# Reading an antibody interface against FliS

The target is the flagellar export chaperone FliS from Bacillota: MNDPYKNYKDNSINTMTRGEQLILLLDKAVQRLTIVSLMMEDGNFTEAIINLNKTRDIFNYLMACLDKKFEFATDLLQLYSFINAEIVKAAGKKDKTAIDNLIPIVIELRDTWKEAEKLARINK

The starting binder is an antibody Fv, with a heavy and a light variable domain: VH: EVKLVESGGGLVQPGGSLRLACATSGFYMQLYYMSWVRQPPGKALEWLGFIRDESKGYTTEYSASVKGRFTISRDNSQSSLYLQMNTLRAEDSATYYCARTTFFLRRGTDYWGQGTLVTVSA VL: DIVMTQSPSSLAVSAGEKVTMNCKSSQSLLDSEFGIILLAWYQQKPGQSPKLLIYWASVRYSGVPDRFTGSGSGTDFALTISSVQAEDLAVYYCKQNLYLFTFGGGTKLEIK

Predicted starting complex, target first:
């Protein structure tokens, strides 16, 4: 638990720590990119682009929330910006392979935060 | 699949120069620090330097043992990492590895090439 | 520079035995913001390139058997193999990732 004020709201998302909310958003990004890959395989590019825009909204939010004094902020900003740039290129080119190449990057990011959050609870 | 392959090793005379290359595939090179590490026969690993990722402007750092003699460069468009070695000495004889460092939270150097042998001998 | 000191320099055990090797850094490797320790362990089998074994002092890299355990904090770290197998014959290196990378001198593990 990283935020003692996490319980401002009544629903389960509002009771999560900031770390849990980050992991949830990254998991949503993985889910949307996975669905986009299937949509592109089926030729449904209209719905694929809608889902890509929602994925970009996640990374725009993560960039906006990033504390720039954070030691790893530059690395995270680069990664989020890279993912957004690749999404824009993939949408314009209807490039399923580019989307498939992004999925493992977002999974690694999610899983890395999961390990860091787990260690923070154990060590502190 | 992440892959790193070094080339350019060989026999060179003291005072000579040699350029090593590392061909990479299976990852977005601009997101990673890239390192050169050497190991003389039967000896410990020695980090030589790294070149940083795009977010850090591709700046370089070197160990004291090679600073001023060795230069690390990268060409992300060719998925290649280079080590220019000048003023070579007998103690520079080693197997030279290129290695990828994870871009997030410094989890460590996760992929290594197979190495290329450099022998500095009169 | 951060100096990494490993001990012992070599170690011989019988298969099935528990082994512990040590690594000491000249300064703390703790990143207090995330509670992570910027220490890694590498395994180098004869004739092979090194492989990442443990990161953040205690987290096993993908595919690493659970008989390998990393531990420690601050400046004192250990790698433990709970039941040594013949395939574990290697030199083990610790490496700090805090400031300009530095390897320890290595611990050679031999099977009697």
């Amino acid at each position: 638990m990283n935020d003692p004020y996490k319980n401002y709201k009544d629903n389960s998302i509002n009771t999560m720590t900031r770390g849990e909310q980050l992991i949830l958003l990254l998991d949503k990004a993985v889910q949307r990119l996975t669905i986009v890959s299937l949509m592109m395989e089926d030729g449904n590019f209209t719905e694929a682009i809608i889902n890509l825009n929602k994925t970009r909204d996640i990374f725009n939010y993560l960039m906006a929330c990033l504390d720039k004094k954070f030691e790893f902020a530059t690395d995270l900003l680069q990664l989020y910006s890279f993912i957004n740039a690749e999404i824009v290129k993939a949408a314009g080119k209807k490039d399923k392979t580019a989307i498939d190449n992004l999925i493992p990057i977002v999974i690694e990011l999610r899983d890395t935060w999961k390990e860091a959050e787990k260690l923070a609870r154990i060590n502190k | 699949e992440v892959k790193l392959v070094e080339s350019g090793g060989g026999l060179v005379q003291p005072g000579g120069s040699l350029r090593l290359a590392c061909a990479t595939s299976g990852f977005y090179m601009q997101l990673y620090y890239m390192s050169w590490v050497r190991q003389p026969p039967g000896k410990a690993l020695e980090w030589l330097g790294f070149i940083r990722d795009e977010s850090k402007g591709y700046t370089t750092e070197y160990s004291a043992s090679v600073k001023g003699r060795f230069t690390i460069s990268r060409d992300n468009s060719q998925s290649s990492l280079y080590l220019q070695m000048n003023t070579l000495r007998a103690e520079d004889s080693a197997t030279y590895y290129c290695a990828r460092t994870t871009f997030f939270l410094r989890r460590g150097t996760d992929y290594w090439g197979q190495g290329t042998l450099v022998t500095v001998s009169a | 520079d951060i100096v990494m000191t490993q001990s012992p320099s070599s170690l011989a055990v019988s298969a099935g035995e528990k082994v512990t090797m040590n690594c000491k850094s000249s300064q703390s490797l703790l990143d207090s913001e995330f509670g992570i320790i910027l220490l890694a362990w590498y395994q180098q089998k004869p004739g092979q390139s090194p492989k990442l074994l443990i990161y953040w002092a205690s987290v096993r890299y993908s595919g690493v058997p659970d008989r390998f355990t990393g531990s420690g904090s601050g400046t004192d770290f250990a790698l433990t193999i709970s039941s040594v197998q013949a395939e574990d014959l290697a030199v083990y290196y610790c490496k700090q990732n805090l400031y300009l990378f530095t390897f320890g001198g290595g611990t050679k593990l031999e099977i009697k």

The site combines the target's F70–E71–F72 loop with helical surfaces running from T74 to E86 and from N101 toward the C terminus. It mixes hydrophobic residues, such as F72, F82 and W113, with the acids E71, D75 and E108.

Residues marked heavy or light belong to the antibody, and all others belong to FliS. Numbering is sequential along each chain. All structures and changes in binding are computed predictions, and none has been checked by measurement.

## 1. Heavy S55T

What does heavy S55T do in CDR-H2? The variant ranks worse than the starting design. The serine lies against target T74 and Q78 and hydrogen-bonds to D75. Threonine keeps the hydroxyl but adds a methyl branch, which may crowd this spot. The model cannot place the variant reliably, so that remains an inference.

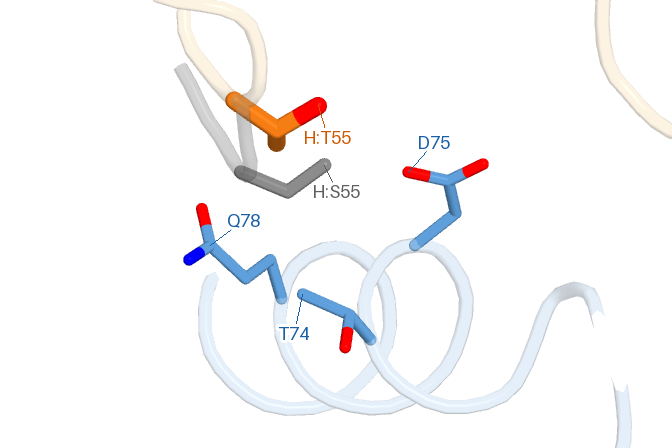
Heavy S55T beside target T74, D75 and Q78, with the old side chain gray, the new one orange and target residues blue. Each close-up shows one of several predicted models, with close polar atoms joined by dashes; a bond that most other predictions lack is treated as absent in the text.

## 2. Light F34I + W56V

How does light F34I + W56V fare? By the model, it is less likely to bind. In CDR-L1, light F34 meets target F70, F72 and W113, while light W56 in CDR-L2 covers T112, E115, A116 and L119. Smaller, branched side chains probably cover less surface, but the new pose is uncertain and neither mutation can be blamed alone.

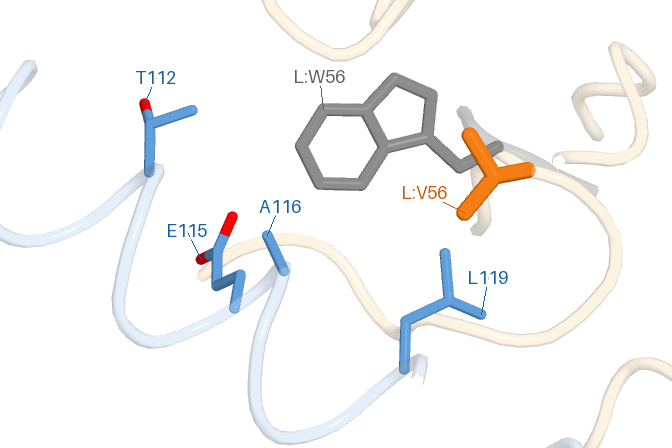
Light W56V with target T112, E115, A116 and L119.

## 3. Heavy Y28L + light S58R

What happens with heavy Y28L + light S58R? The pair is predicted to weaken binding. Heavy Y28 in CDR-H1 rests against target F82, N101 and I105, whereas light S58 in CDR-L2 only grazes L119. Losing the ring could hurt, as could placing a long, charged arginine near leucine. No dependable pose emerges to separate these explanations.

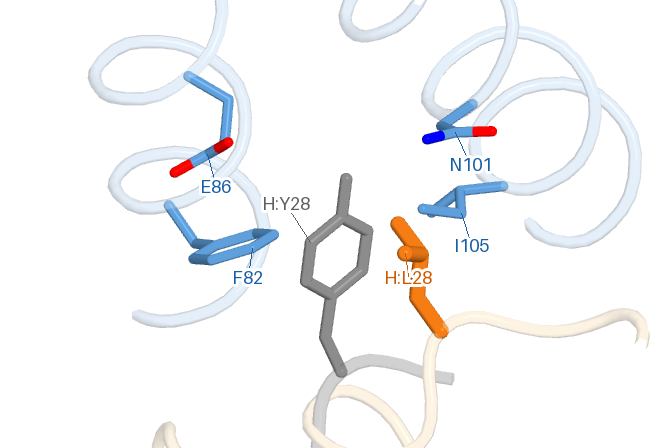
Heavy Y28L with target F82, E86, N101 and I105.

## 4. Heavy F104L + L105F

Does the order of two CDR-H3 residues matter in heavy F104L + L105F? The swap ranks far better and becomes the best design so far. Before, heavy F104 touches target L76, L109, T112 and W113, and heavy L105 touches F72. Now the leucine meets F72 and L76, while the relocated ring spans F72, L109, T112 and W113. Light F34 also reaches A116, though heavy F103 leaves L79. Since composition is unchanged, the gain probably reflects a better fit to this hydrophobic patch.

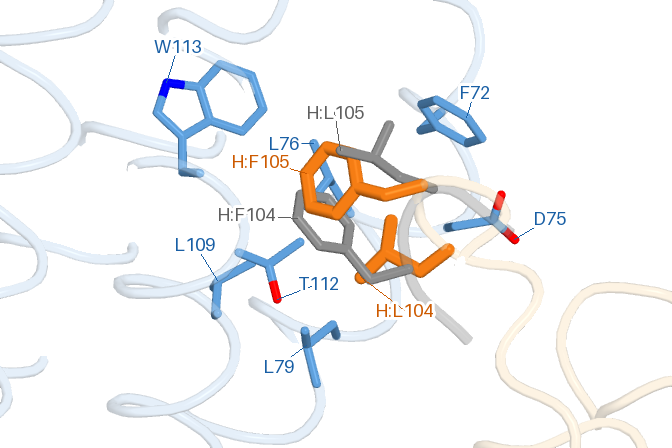
Heavy F104L + L105F among target F72, L76, L109, T112 and W113.

## 5. Heavy L31H

What follows from heavy L31H in CDR-H1? The variant ranks far worse than the best design so far. The leucine makes a nonpolar contact with target F82, which the more polar histidine may serve poorly. Its own pose is too uncertain to show why.

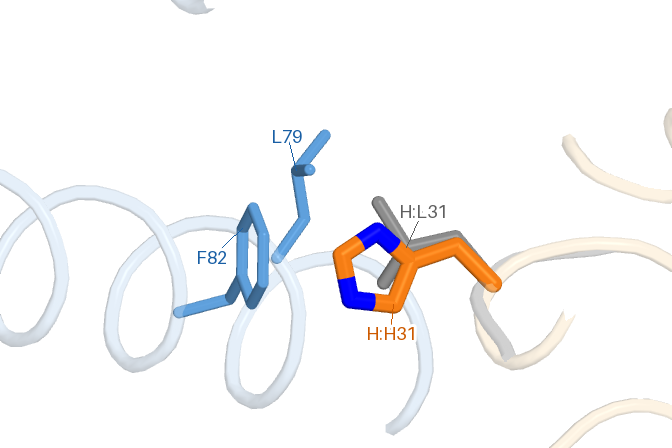
Heavy L31H near target L79 and F82, with the variant laid onto the earlier design's pose.

## 6. Heavy D53T + E54D

How does heavy D53T + E54D affect CDR-H2? It is predicted to strengthen binding, and both mutations carry forward. Heavy D53 puts a negative charge near target D75, and threonine replaces that repulsion with a hydrogen bond. Heavy Y33 also bonds to D75 and heavy L31 reaches L79, although heavy F105 leaves L109 and T112. Heavy position 54 only brushes Q78 with either acid. Charge relief is the likelier explanation, but the mutations are not tested separately.

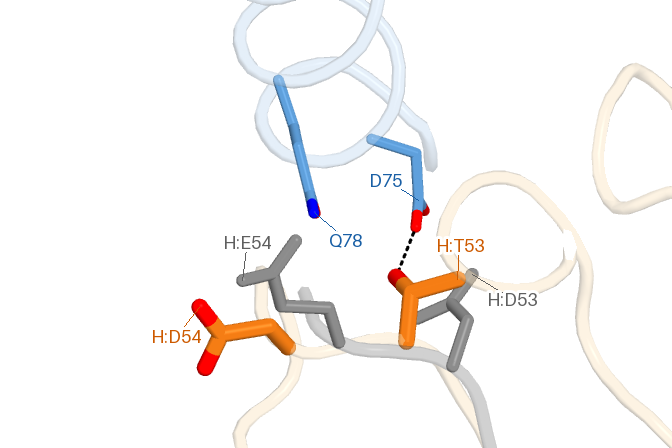
Heavy D53T + E54D beside target D75 and Q78.

## 7. Heavy S55A + F103L

Where does heavy S55A + F103L rank? It ranks worse than the best design so far. Alanine still touches target Q78 but loses the serine's hydrogen bonds to D75 and Q78. In CDR-H3, heavy F103 lies against F72, D75 and L76, whereas leucine merely skims L79. Heavy T53 also switches its bond from D75 to Q78. Any of these changes could contribute.

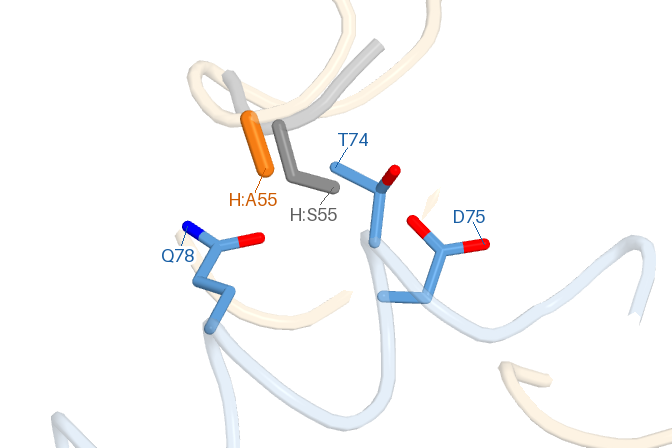
Heavy S55A with target T74, D75 and Q78.

## 8. Heavy D54N + light V59I

What is the effect of heavy D54N + light V59I? The model makes this variant less likely to bind. Heavy position 54 stays at the fringe of target Q78, and light position 59 in CDR-L2 keeps touching E115 and L119. Light E33 loses a backbone hydrogen bond to K124, but the contacts offer no clear explanation.

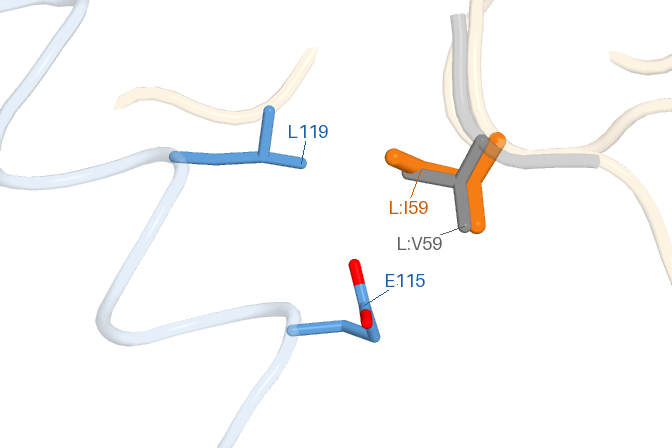
Light V59I with target E115 and L119.

## 9. Light D31Y

What does light D31Y change in CDR-L1? It ranks better and is kept. The aspartate has no consistent partner in the preceding design, and at the start it sits near the like-charged target E71. Tyrosine hydrogen-bonds to E71 and leans against F72, so a neutral ring with a hydroxyl appears to suit both neighbors. Light E33 again loses its bond to K124, so that loss need not spoil a design.

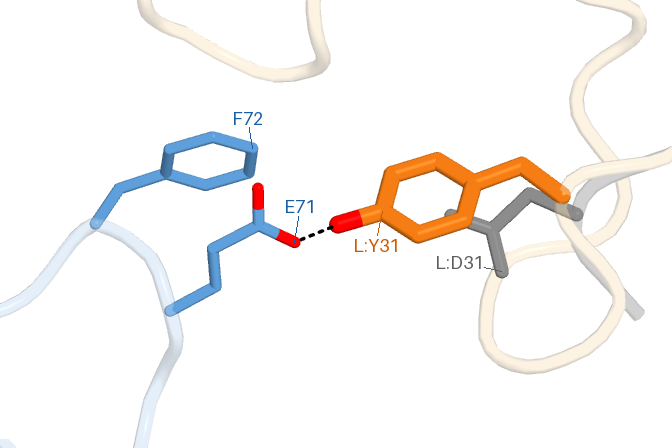
Light D31Y beside target E71 and F72.

## 10. Heavy L104P + F105L

How does CDR-H3 respond to heavy L104P + F105L? Predicted binding weakens. Heavy L104 by now touches target F72, L76, T112 and W113, while proline only grazes T112. Heavy F105 reaches F70, F72, W113 and A116, of which leucine retains just W113. The lost hydrophobic coverage probably outweighs new contacts elsewhere, and proline may also distort the loop.

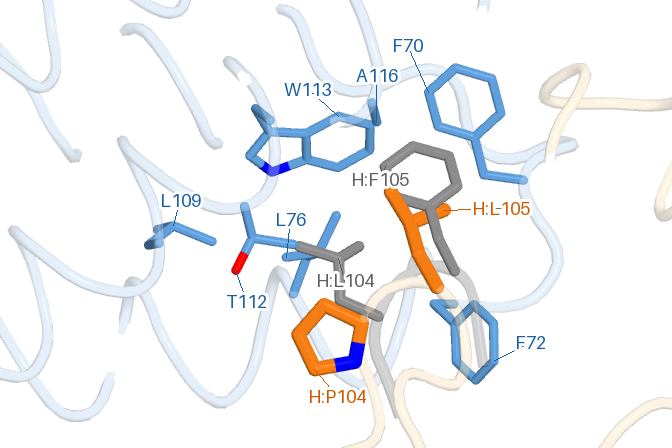
Heavy L104P + F105L among target F70, F72, L76, T112, W113 and A116.

## 11. Heavy Y33K

What comes of heavy Y33K in CDR-H1? The variant is far less likely to bind, by the model. Tyrosine both rests against target D75 and hydrogen-bonds to it. Lysine could in principle form a salt bridge, yet it finds no lasting partner, and heavy T53 loses its D75 bond too. A well-positioned hydroxyl seems to matter more here than opposite charge.

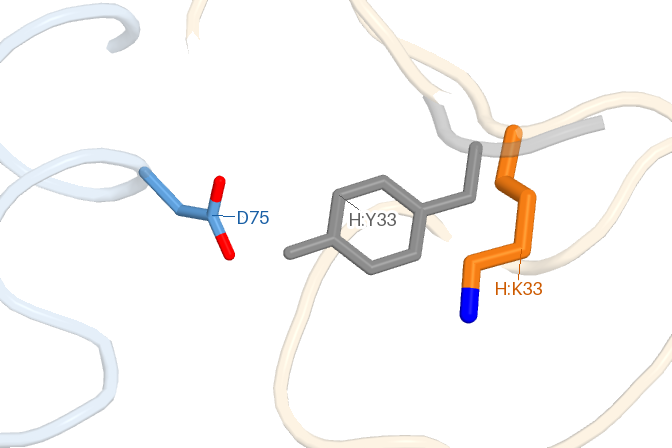
Heavy Y33K with target D75.

## 12. Light F34L

How does light F34L compare with the best design so far? It ranks worse. Phenylalanine contacts target F70, while leucine shifts to F72 and W113. Elsewhere, heavy T53 and K56 lose contacts with D75, and heavy F103 leaves F72. The ring may help hold the antibody in an orientation that suits the heavy chain.

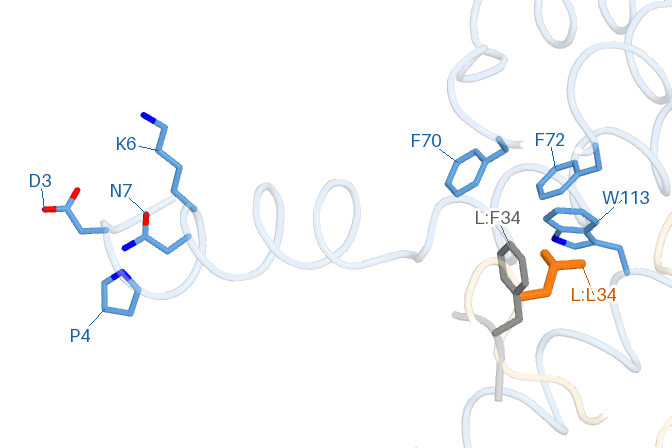
Light F34L with target F70, F72 and W113 and the N-terminal D3, P4, K6 and N7.

## 13. Heavy S55G + light G35Y

What does heavy S55G + light G35Y bring? The pair is predicted to strengthen binding and becomes the best design so far. Glycine gives up the serine's bonds to target D75 and Q78 but forms a backbone hydrogen bond to T74. In CDR-L1, light Y35 preserves a backbone bond to N123 and adds contact with A120 and K124. Closer backbone approach, wider coverage or both may explain the gain.

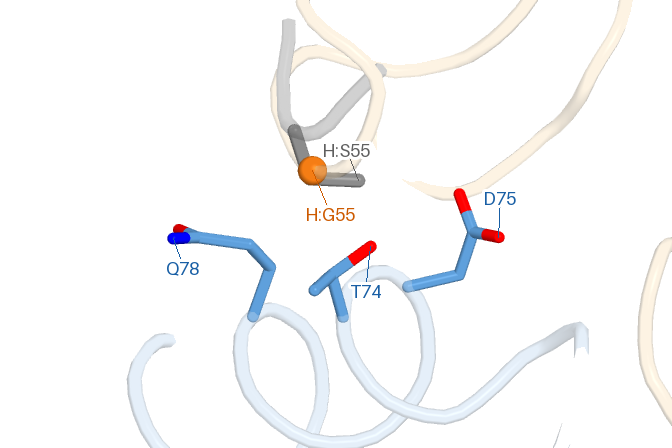
Heavy S55G beside target T74, D75 and Q78.

## 14. Heavy Y33H + T53H

How does the model judge heavy Y33H + T53H? The variant ranks worse. Heavy H53 keeps the threonine's hydrogen bond to target D75 and also lies against it. The shorter heavy H33, however, loses the tyrosine's bond and hardly reaches D75, while heavy G55 loses its bond to T74. Together, the histidines seem to fit this polar cluster less well.

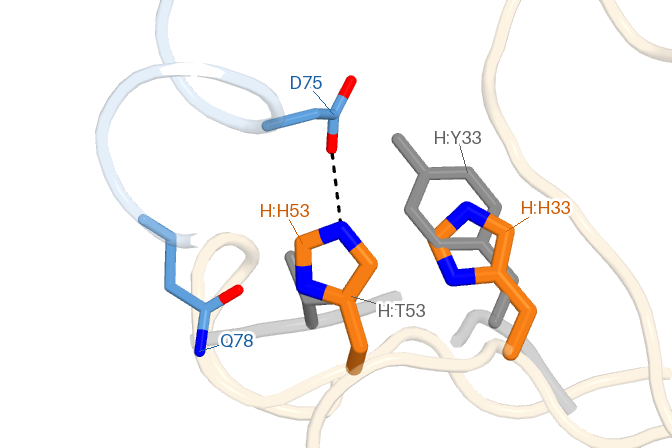
Heavy Y33H + T53H with target D75 and Q78.

## 15. Heavy L104P + R107K

What does heavy L104P + R107K do in CDR-H3? Predicted binding is much weaker. Lysine preserves the arginine's salt bridge with target E108 and hydrogen bond to T112. Proline touches L76 but gives up the leucine's contacts with F72, T112 and W113, and CDR-H2 loses bonds to E71, T74 and D75. Proline is the stronger suspect, as in variant 10, though it never appears alone.

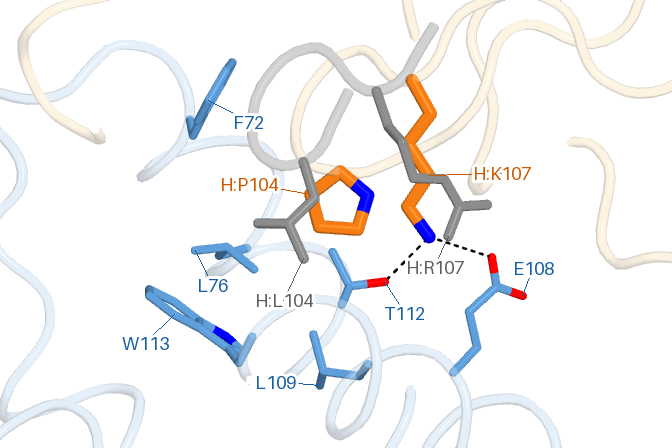
Heavy L104P + R107K among target F72, L76, E108, T112 and W113.

## 16. Heavy G55A + light F34I

How does heavy G55A + light F34I turn out? By the model, it is less likely to bind. Alanine touches target Q78 but lacks glycine's backbone bond to T74. Isoleucine keeps the ring's contact with F72 and loses F70, while heavy T53 releases D75. Both substitutions also appear in earlier variants that rank worse, but always with a partner, so their shares remain unknown.

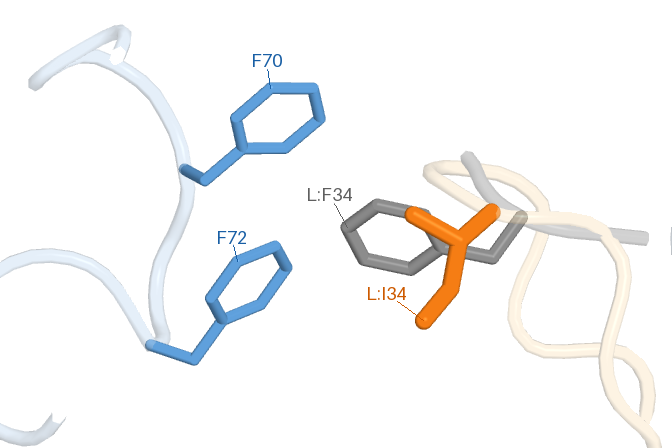
Light F34I with target F70 and F72.

## The resulting design

Variant 13 is the best overall and ranks far better than the start, with a confidently predicted interface. It carries heavy D53T + E54D + S55G + F104L + L105F and light D31Y + G35Y.

Its sequence is: VH: EVKLVESGGGLVQPGGSLRLACATSGFYMQLYYMSWVRQPPGKALEWLGFIRTDGKGYTTEYSASVKGRFTISRDNSQSSLYLQMNTLRAEDSATYYCARTTFLFRRGTDYWGQGTLVTVSA VL: DIVMTQSPSSLAVSAGEKVTMNCKSSQSLLYSEFYIILLAWYQQKPGQSPKLLIYWASVRYSGVPDRFTGSGSGTDFALTISSVQAEDLAVYYCKQNLYLFTFGGGTKLEIK

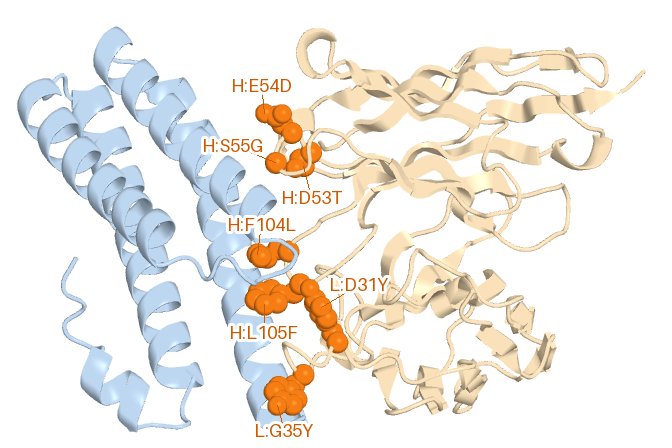
The final complex, with the target pale blue, the binder pale orange and side chains that differ from the start shown as orange spheres.

## What FliS wants from a binder

The predictions favor hydrophobic coverage of target F72, L76 and W113 by heavy F103, L104 and F105, with an aromatic light F34 against F70. Heavy Y28 and L31 cover the F82 patch, and light W56 and Y35 cover the C-terminal end, though of these only heavy L31 is tested alone.

Around the target's acids, the predictions favor neutral hydrogen-bond donors: heavy Y33 and T53 at D75, and light Y31 at E71. Heavy K56, R106 and R107 retain salt bridges with D75, E71 and E108, respectively. Glycine at heavy 55 appears in the best design, whereas variants with threonine or alanine there rank worse.

The predictions argue against acids facing E71 or D75, lysine at heavy 33, histidine at heavy 31, proline at heavy 104, and exchanging the contacting aromatic rings for smaller aliphatic side chains unless a neighboring position supplies the ring.